The target was a 2Fe-2S ferredoxin-type domain-containing protein from Actinomycetes.

Target sequence: MAKITYVVPENGTERTVEFAEGDDVMTVAVNNDVPGIEGECGGEMNCGTCHVWVGEKWYGSFGEPDWDEGVMLDIVDRAPTSRLGCQLKLCGAHDGIVVTVATGEASS

Starting nanobody binder, numbered sequentially like the target: QVQLQESGGGLVQPGGSLRLSCAASGTDSIIILMGWYRQAPGKERELVASIDFRGRTKYAESVEGRFTISRDNVKNTLYLQMNSLKPEDTAMYYCRDTVNNSWGQGTQVTVSS

This is the structural model for those sequences.
């Protein structure tokens, strides 16, 4: 079974859960009650509540953020490997991936 | 590949102080989130303190007010100032680049009379 680990710096915990081919990082997190990923926009990229930091090992395994994702990332205190979890589709090659729930407030 | 090396551990009496250092190498990029973790014998590793690329910090409740995390971006070094040390602070202390999931080898802190 393929697994993803969410690091949650806000409360110092980590959560490892299973995912299926085609799941996205936000949906898996919401379905497993991962703190700090709310999914308020239902995957529409208009609220930034699924902001994660992706390690350099895994960042290149996803496509580049498109223009709409880039606009939202600029609102949510963007770091070099920031992504919106709803845009990160998982496959078998991602087994063992670690993502960090981004800290800080979104800017308006 | 980020490489991390901790130093500054040792034996200290209760109430004493130590300053831990973690030198990071192998990257020119800013490290987004760094943390100090500790593991006592027979216990799970726990987060002690973290600091992100904006300087925002978090502390475990058990060390708040006693420990101070900081970073020096010029030296690419993470610090943990530990004051008012207690026997229950005895553990192996690890530096972590959290987002890249990279760990140092650890430095031992022993608080004993």
């Amino acid at each position: 079974m393929a697994k993803i680990t969410y690091v949650v710096p806000e409360n110092g915990t980590e959560r490892t859960v299973e995912f299926a081919e085609g799941d996205d990082v936000m949906t898996v997190a919401v379905n497993n009650d991962v703190p700090g990923i709310e999914g308020e926009c239902g995957g529409e990229m208009n609220c930034g509540t699924c902001h994660v930091w992706v390690g350099e090992k895994w960042y290149g395994s996803f496509g580049e953020p498109d223009w709409d994702e880039g606009v939202m990332l600029d609102i949510v205190d963007r770091a070099p490997t920031s992504r919106l979890g709803c845009q990160l589709k998982l496959c078998g090659a991602h087994d063992g991936i670690v993502v960090t729930v981004a800290t800080g407030e979104a800017s308006s | 590949q980020v490489q991390l090396q901790e130093s500054g551990g040792g034996l200290v009496q209760p109430g004493g102080s130590l300053r831990l250092s973690c030198a990071a190498s192998g990257t020119d990029s800013i490290i987004i989130l760094m943390g100090w973790y500790r593991q006592a014998p027979g216990k799970e590793r726990e987060l002690v303190a973290s600091i992100d690329f904006r300087g925002r910090t978090k502390y475990a409740e058990s060390v708040e007010g006693r420990f101070t995390i900081s970073r020096d971006n010029v030296k690419n070094t993470l610090y943990l100032q530990m004051n008012s040390l207690k026997p229950e602070d005895t553990a192996m202390y690890y530096c972590r680049d959290t987002v890249n999931n990279s760990w140092g080898q650890g430095t031992q802190v022993t608080v004993s009379s």

All structures and binding effects described here came from computation, not from experiment.

With I32->T, F53->Y, T98->V and V99->G introduced, the predicted affinity of the binder fell sharply. The mutant could not be placed reliably on the target. In the starting design, binder I32 and V99 both rested against target W53, while binder F53 touched target A79 and binder T98 touched target V7. Glycine has no side chain to cover a tryptophan, which may have mattered, but the substitutions were not tested separately.

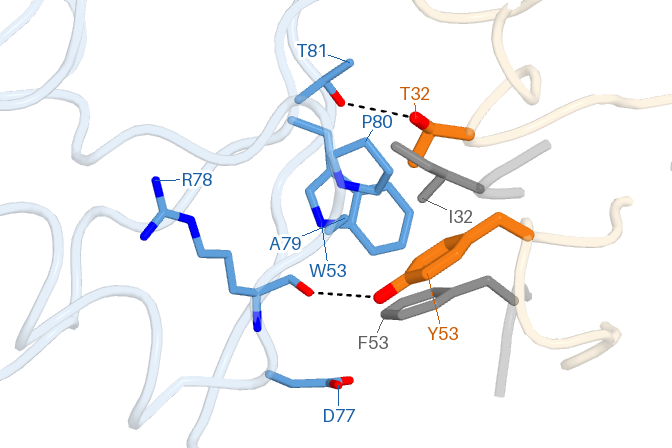
F53->Y and I32->T near target W53, A79 and P80, with old side chains in gray, new ones in orange and target residues in blue. Only one of the repeated predictions is pictured each time, with dashes for its possible hydrogen bonds; the text follows the consensus of the predictions, so the two can differ.

The mutant carrying I32->L, L33->I, F53->W and N100->Y was predicted to underperform the parent sequence by a wide margin. No dependable binding mode emerged. In CDR1, binder I32 and L33 had both met target W53, and in CDR3, binder N100 had hydrogen-bonded to the backbone of target E56. Altered branching or the larger rings may have spoiled that fit.

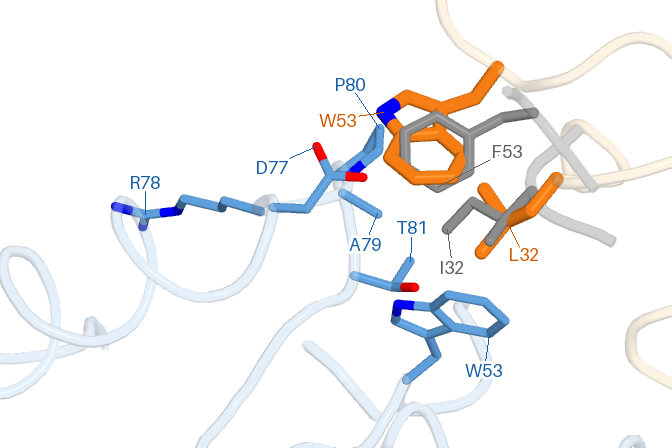
F53->W and I32->L beside target W53, D77, A79 and P80.

Predicted binding after I30->F and K58->R was stronger. In CDR1, I30 had only grazed target P80, whereas F30 lay against it, a favorable pairing of aromatic and proline rings, although binder I32 lost its own contact there. In CDR2, R58 exchanged the lysine's salt bridge to target E10 for a hydrogen bond to that residue's backbone and packing against target E10 and N11. Hydrogen bonds also appeared from binder S29 to target E56 and from binder R56 to the backbone of target T103. Either substitution could have supplied the gain, and both were carried forward.

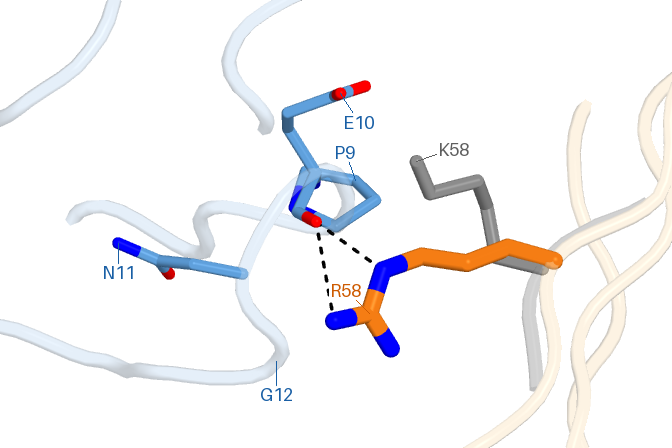
K58->R beside target P9, E10, N11 and G12.

Once F30->L, L33->I, F53->W and R56->G were introduced, the modelled interaction weakened greatly. The position of the binder became uncertain. Glycine could replace neither the salt bridge from binder R56 to target D77 nor its hydrogen bond to target T103. The substitutions also changed the side chains facing target P80, P9 and W53, so the loss may have had several sources.

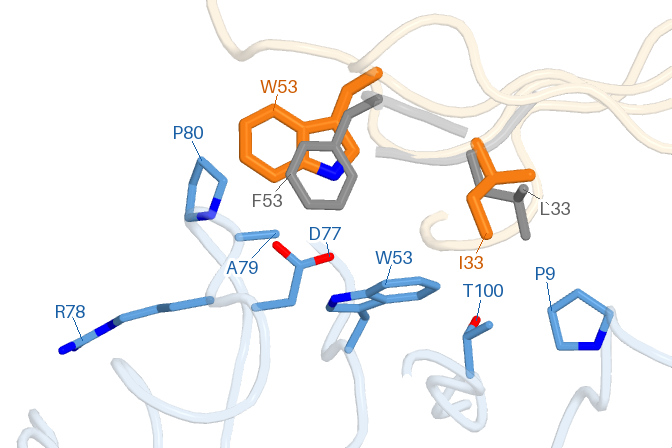
F53->W and L33->I among target P9, W53, D77 and A79.

With F30->R, F53->I, V99->Y and N100->H in place, the binder was expected to bind much worse. It had no well-defined bound arrangement. The parent sequence had fitted binder V99 against target W53, V54 and T100, where a tyrosine may have been too large. The mutant also gave up the phenylalanine rings facing target P80 and A79.

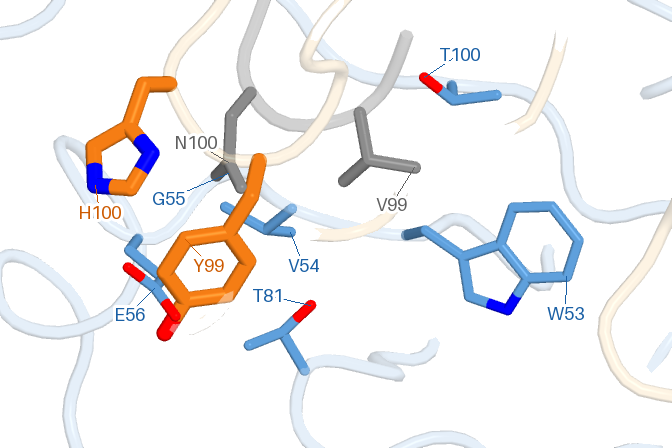
V99->Y and N100->H, laid onto the earlier design's pose, near target W53, V54, E56 and T100.

The computed affinity dropped steeply with I32->F and N100->T introduced. The model yielded no trustworthy complex. Binder I32 had sat against target W53 and A79, possibly with too little room for a ring. At binder position 100, the shorter threonine may have failed to reach the backbone of target E56.

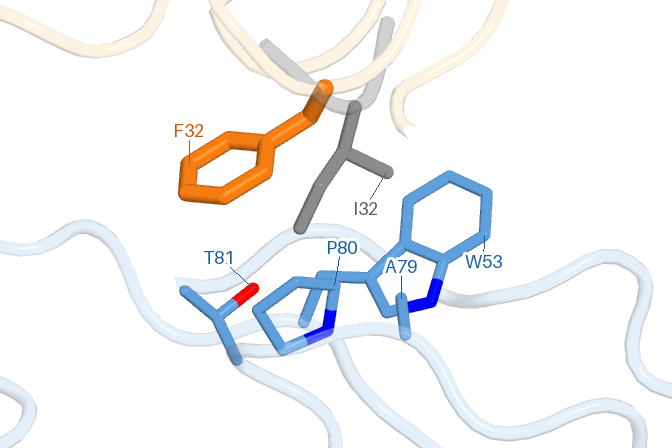
I32->F next to target W53, A79, P80 and T81.

When S29->E, F30->Y, I32->P and R56->K were assessed, the mutant fell far short of the parent sequence in predicted binding. Its placement was unresolved. Binder S29 had hydrogen-bonded to target E56, so glutamate there risked charge repulsion, and proline could have distorted CDR1. Lysine kept the charge of binder R56 but offered fewer ways to engage target D77 and T103 together.

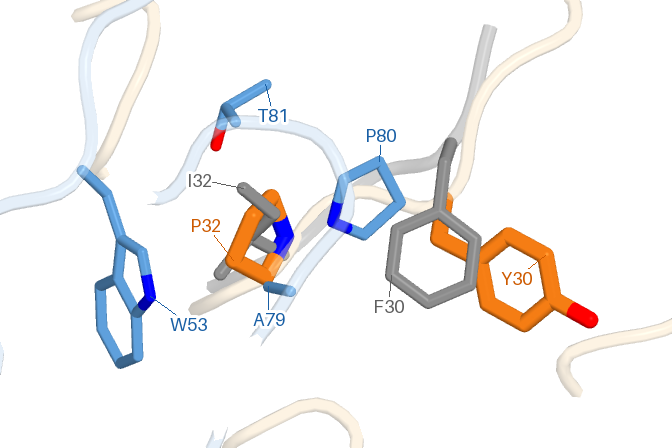
I32->P and F30->Y near target W53, A79 and P80.

After I32->T, F53->Y, T57->R and T98->V, computed binding was stronger. Binder T32 retained contact with target W53 and traded contact with target A79 for a hydrogen bond to target T81. Binder Y53 hydrogen-bonded to both the side chain and backbone of target D77. Binder V98 met target V7, as the threonine had, but with a wholly nonpolar surface, and position 57 made no persistent contact before or after. Elsewhere, binder R58 swapped its backbone hydrogen bond for a salt bridge to target E10, and binder V99 reached target T81.

All four substitutions were kept. Three had appeared in the first mutant, which cast suspicion on V99->G there, although the parent sequence and position 57 also differed.

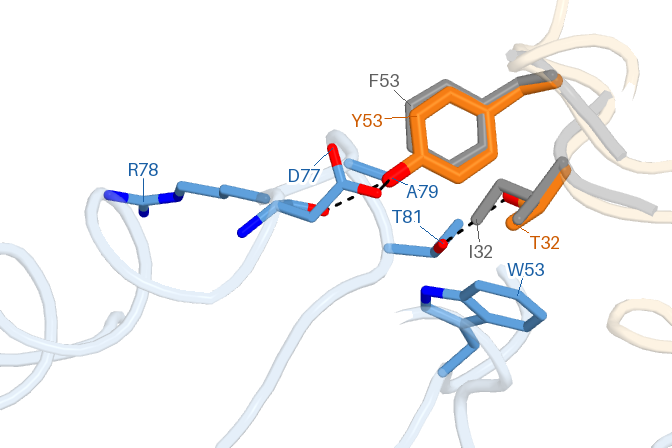
F53->Y and I32->T beside target W53, D77, A79 and T81.

The predicted interaction weakened severely once R58->Y, R96->V, V99->F and N101->L were introduced. No bound orientation could be trusted. The mutant lacked the arginines that had formed salt bridges with target E10 and E14, probably a costly change on this acidic surface. Phenylalanine may also have crowded the site of binder V99, whereas binder N101 had only brushed target V98.

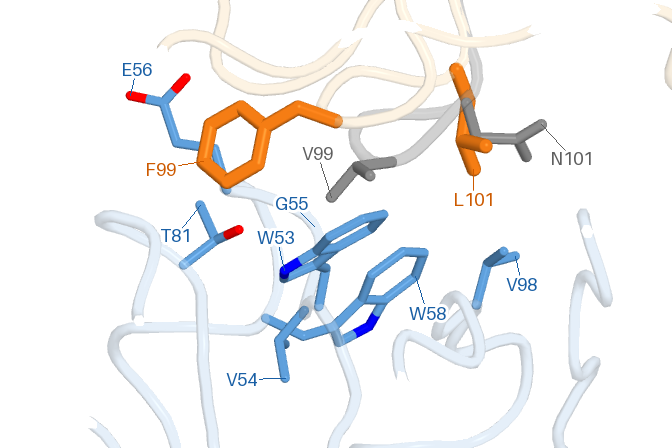
V99->F and N101->L near target W53, V54, W58 and V98.

A binder with T32->V and R58->S in place was likely, by computation, to bind much worse. Binder V32 touched target W53, A79 and T81 but lacked the hydroxyl for the hydrogen bond to T81. Binder S58 lost the salt bridge to target E10 and only skimmed target P9 and E10, while binder V99 lost contact with target T81. The added nonpolar contact apparently did not compensate for the missing polar interactions.

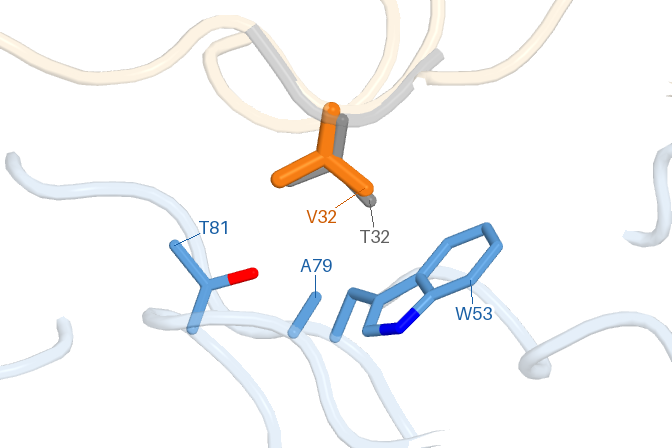
T32->V against target W53, A79 and T81.

With R54->Y and R56->S introduced in CDR2, the modelled affinity declined heavily. Both arginines had formed salt bridges with target D77. Binder Y54 still lay against D77 and hydrogen-bonded to its backbone, but S56 made no lasting contact. Binder Y53 gained target P80 while losing target W53 and its own bond to the D77 backbone, and the bond from binder S29 to target E56 disappeared. The result suggested that a neutral hydrogen bond was a poor replacement for positive charge near D77.

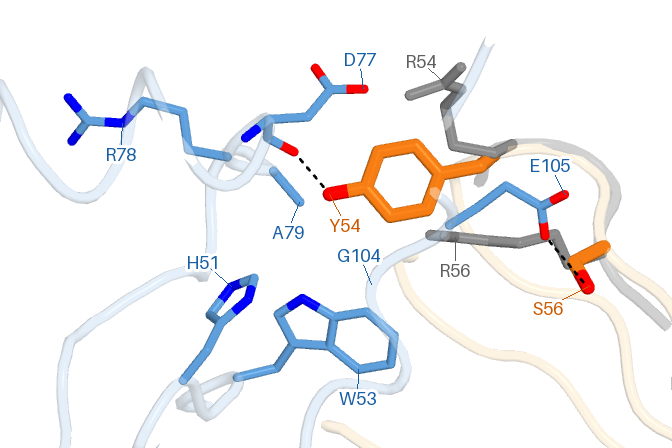
R54->Y and R56->S around target D77, R78, G104 and E105.

The combination of F30->W, L33->H, V98->I and N100->T performed far below the parent sequence in the predictions. The binder found no convincing position. Histidine put a polar ring where binder L33 had met target P9 and W53, and the side chains facing target P80 and V7 both grew. Any of these changes, or the removal of the asparagine bonded to target E56, could have contributed.

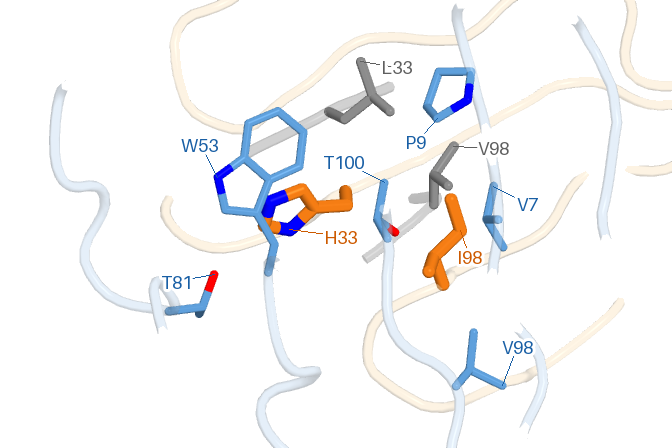
L33->H and V98->I near target V7, P9 and W53.

Binding after Y53->F and R54->K was predicted to be stronger. The restored binder F53 gave up the tyrosine's hydrogen bonds to target D77 and nestled against target W53, D77, R78 and A79. Binder K54 stayed in contact with D77 without the arginine's salt bridge, although binder R56 still provided one. Broader ring packing may have helped, but the contacts did not clearly explain a gain that came with fewer polar bonds. Both substitutions entered the parent sequence.

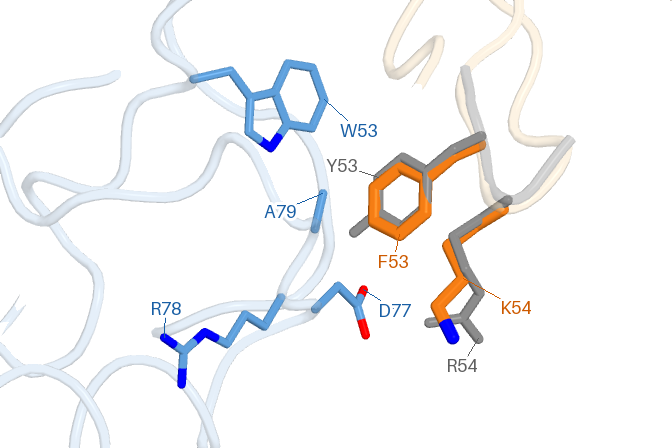
Y53->F and R54->K beside target W53, D77, R78 and A79.

Once F53->L and V99->L were introduced, the computed interaction became much weaker. The complex could not be modelled with confidence. Both substitutions preserved hydrophobicity, so shape was the likelier problem. Leucine lacked the flat face that binder F53 had presented to target W53 and A79, and it was longer than the valine lodged among target W53, V54, T81 and T100.

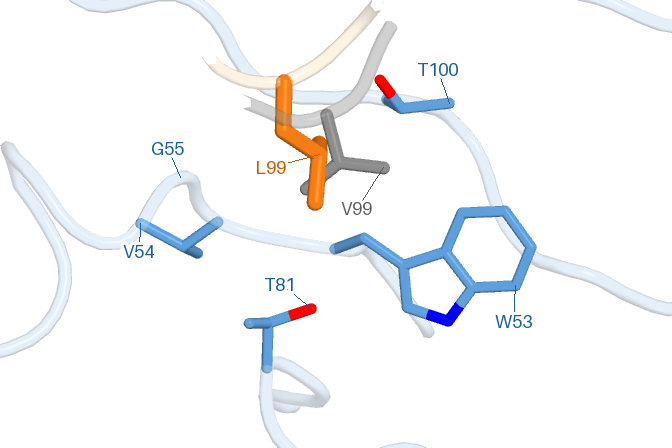
V99->L among target W53, V54, T81 and T100.

With F30->Q, D52->M, R58->Y and V99->Y in place, much poorer binding was expected. The binding mode was undetermined. Methionine could not reproduce the hydrogen bond from binder D52 to target T103, nor tyrosine the salt bridge from binder R58 to target E10. The mutant also lost the ring over target A79 and P80 and again enlarged binder position 99, leaving no single cause identifiable.

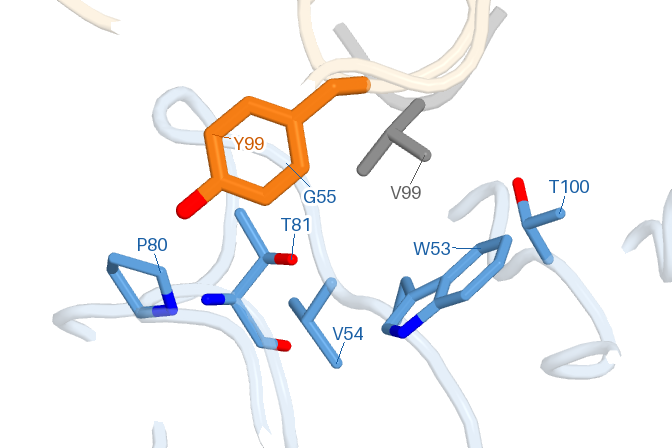
V99->Y, laid onto the earlier design's pose, near target W53, V54, T81 and T100.

Predicted affinity fell substantially with S29->N, R96->I, V98->I and V99->L introduced. No credible docked structure was obtained. Isoleucine removed the charge that binder R96 had paired with target E14. The other substitutions lengthened side chains already in contact with target E56, V7 and W53, which may have left too little room.

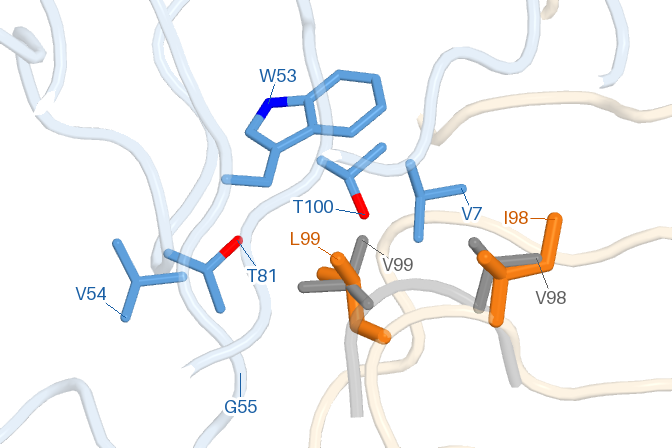
V99->L and V98->I near target V7, W53, V54 and T100.

Assessed together, D52->I, F53->L, R96->K and N100->D left the mutant far behind the parent sequence in modelled binding. Its orientation on the target remained unclear. Isoleucine could not keep the hydrogen bond to target T103, and leucine removed the ring beside target A79. Lysine preserved the charge facing target E14, but aspartate at binder position 100 brought a potentially repulsive charge near target E56.

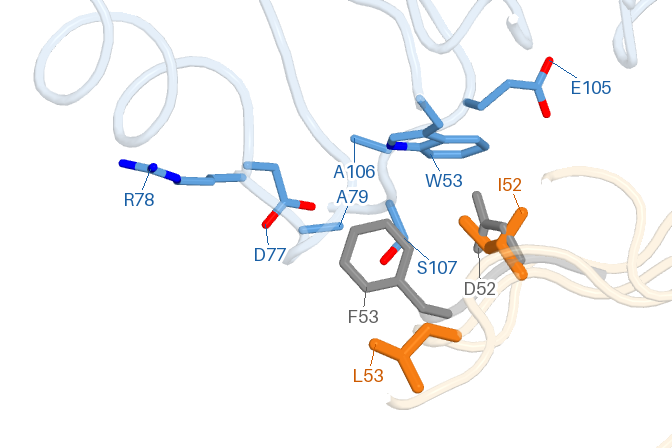
F53->L and D52->I near target W53, D77, A79 and E105.

After S29->A, F30->V, T32->V and F53->S, computed binding was far weaker. The smaller binder residues A29, V30 and S53 made no sustained contact, forfeiting the hydrogen bond to target E56 and the ring packing across target D77 to P80. Binder V32 again touched target W53, A79 and T81 without a hydrogen bond. Binder K54 gained a salt bridge to target D77, which apparently could not offset these losses.

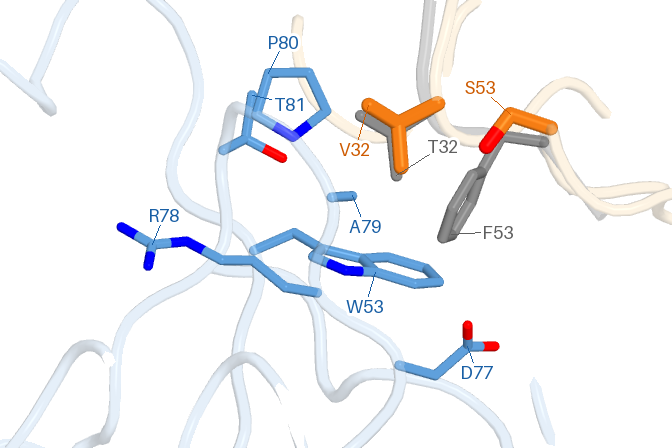
T32->V and F53->S beside target W53, D77, A79 and T81.

The predicted interaction weakened markedly once F30->Y, L33->M, F53->L and R58->Y were introduced. Binder M33 preserved the contacts with target P9 and W53, but Y30 kept target P80 without A79, and L53 made only glancing contact with target A79. Binder Y58 lay against target N11 and G12 instead of pairing with E10. Although binder D52 gained contact with target W53, the polar links from binder S29, D52 and R56 to target E56, T103 and D77 were lost, suggesting a wider shift in the fit.

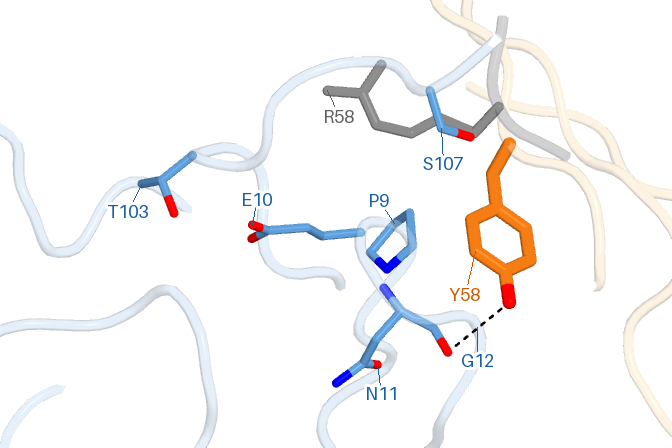
R58->Y near target P9, E10, N11 and G12.

The best design overall was the one obtained with Y53->F and R54->K. It had a confidently modelled interface and was predicted to bind far better than the starting nanobody, from which it differed by I30->F, I32->T, R54->K, T57->R, K58->R and T98->V.

Final binder sequence: QVQLQESGGGLVQPGGSLRLSCAASGTDSFITLMGWYRQAPGKERELVASIDFKGRRRYAESVEGRFTISRDNVKNTLYLQMNSLKPEDTAMYYCRDVVNNSWGQGTQVTVSS

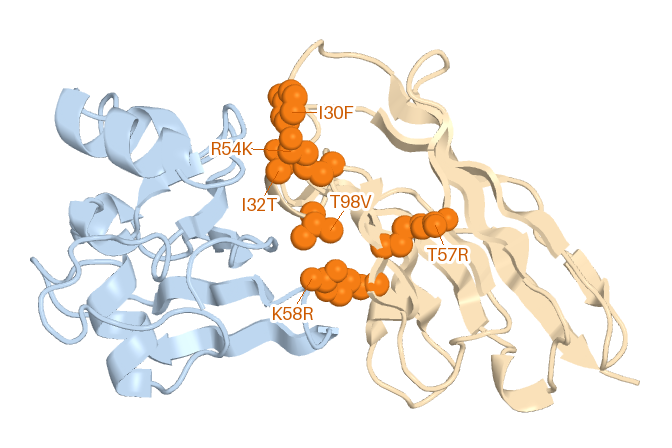
The whole final complex, with the target in pale blue, the binder in pale orange and side chains that differ from the start as orange spheres.

Because substitutions always came in groups, preferences at individual positions remained inferences. The predictions favored close-fitting side chains around target W53: on the binder, leucine at 33, valine at 99 and a threonine at 32 that also hydrogen-bonded to target T81. They favored phenylalanine at binder positions 30 and 53 over the target loop from D77 to P80, with tyrosine tolerated at 53, and valine at binder position 98 against target V7.

Around this core, the predictions favored arginines at binder positions 56, 58 and 96, paired with target D77, E10 and E14, while lysine sufficed at 54. Small polar residues completed the interface, with binder S29 and N100 bonded to target E56 and binder D52 to target T103. The changes to avoid, judging by the mutants predicted to bind worse, were removing those positive charges, placing acids near target E56, enlarging or deleting the side chain of binder V99, and replacing the rings at 30 and 53 with non-aromatic side chains or tryptophan.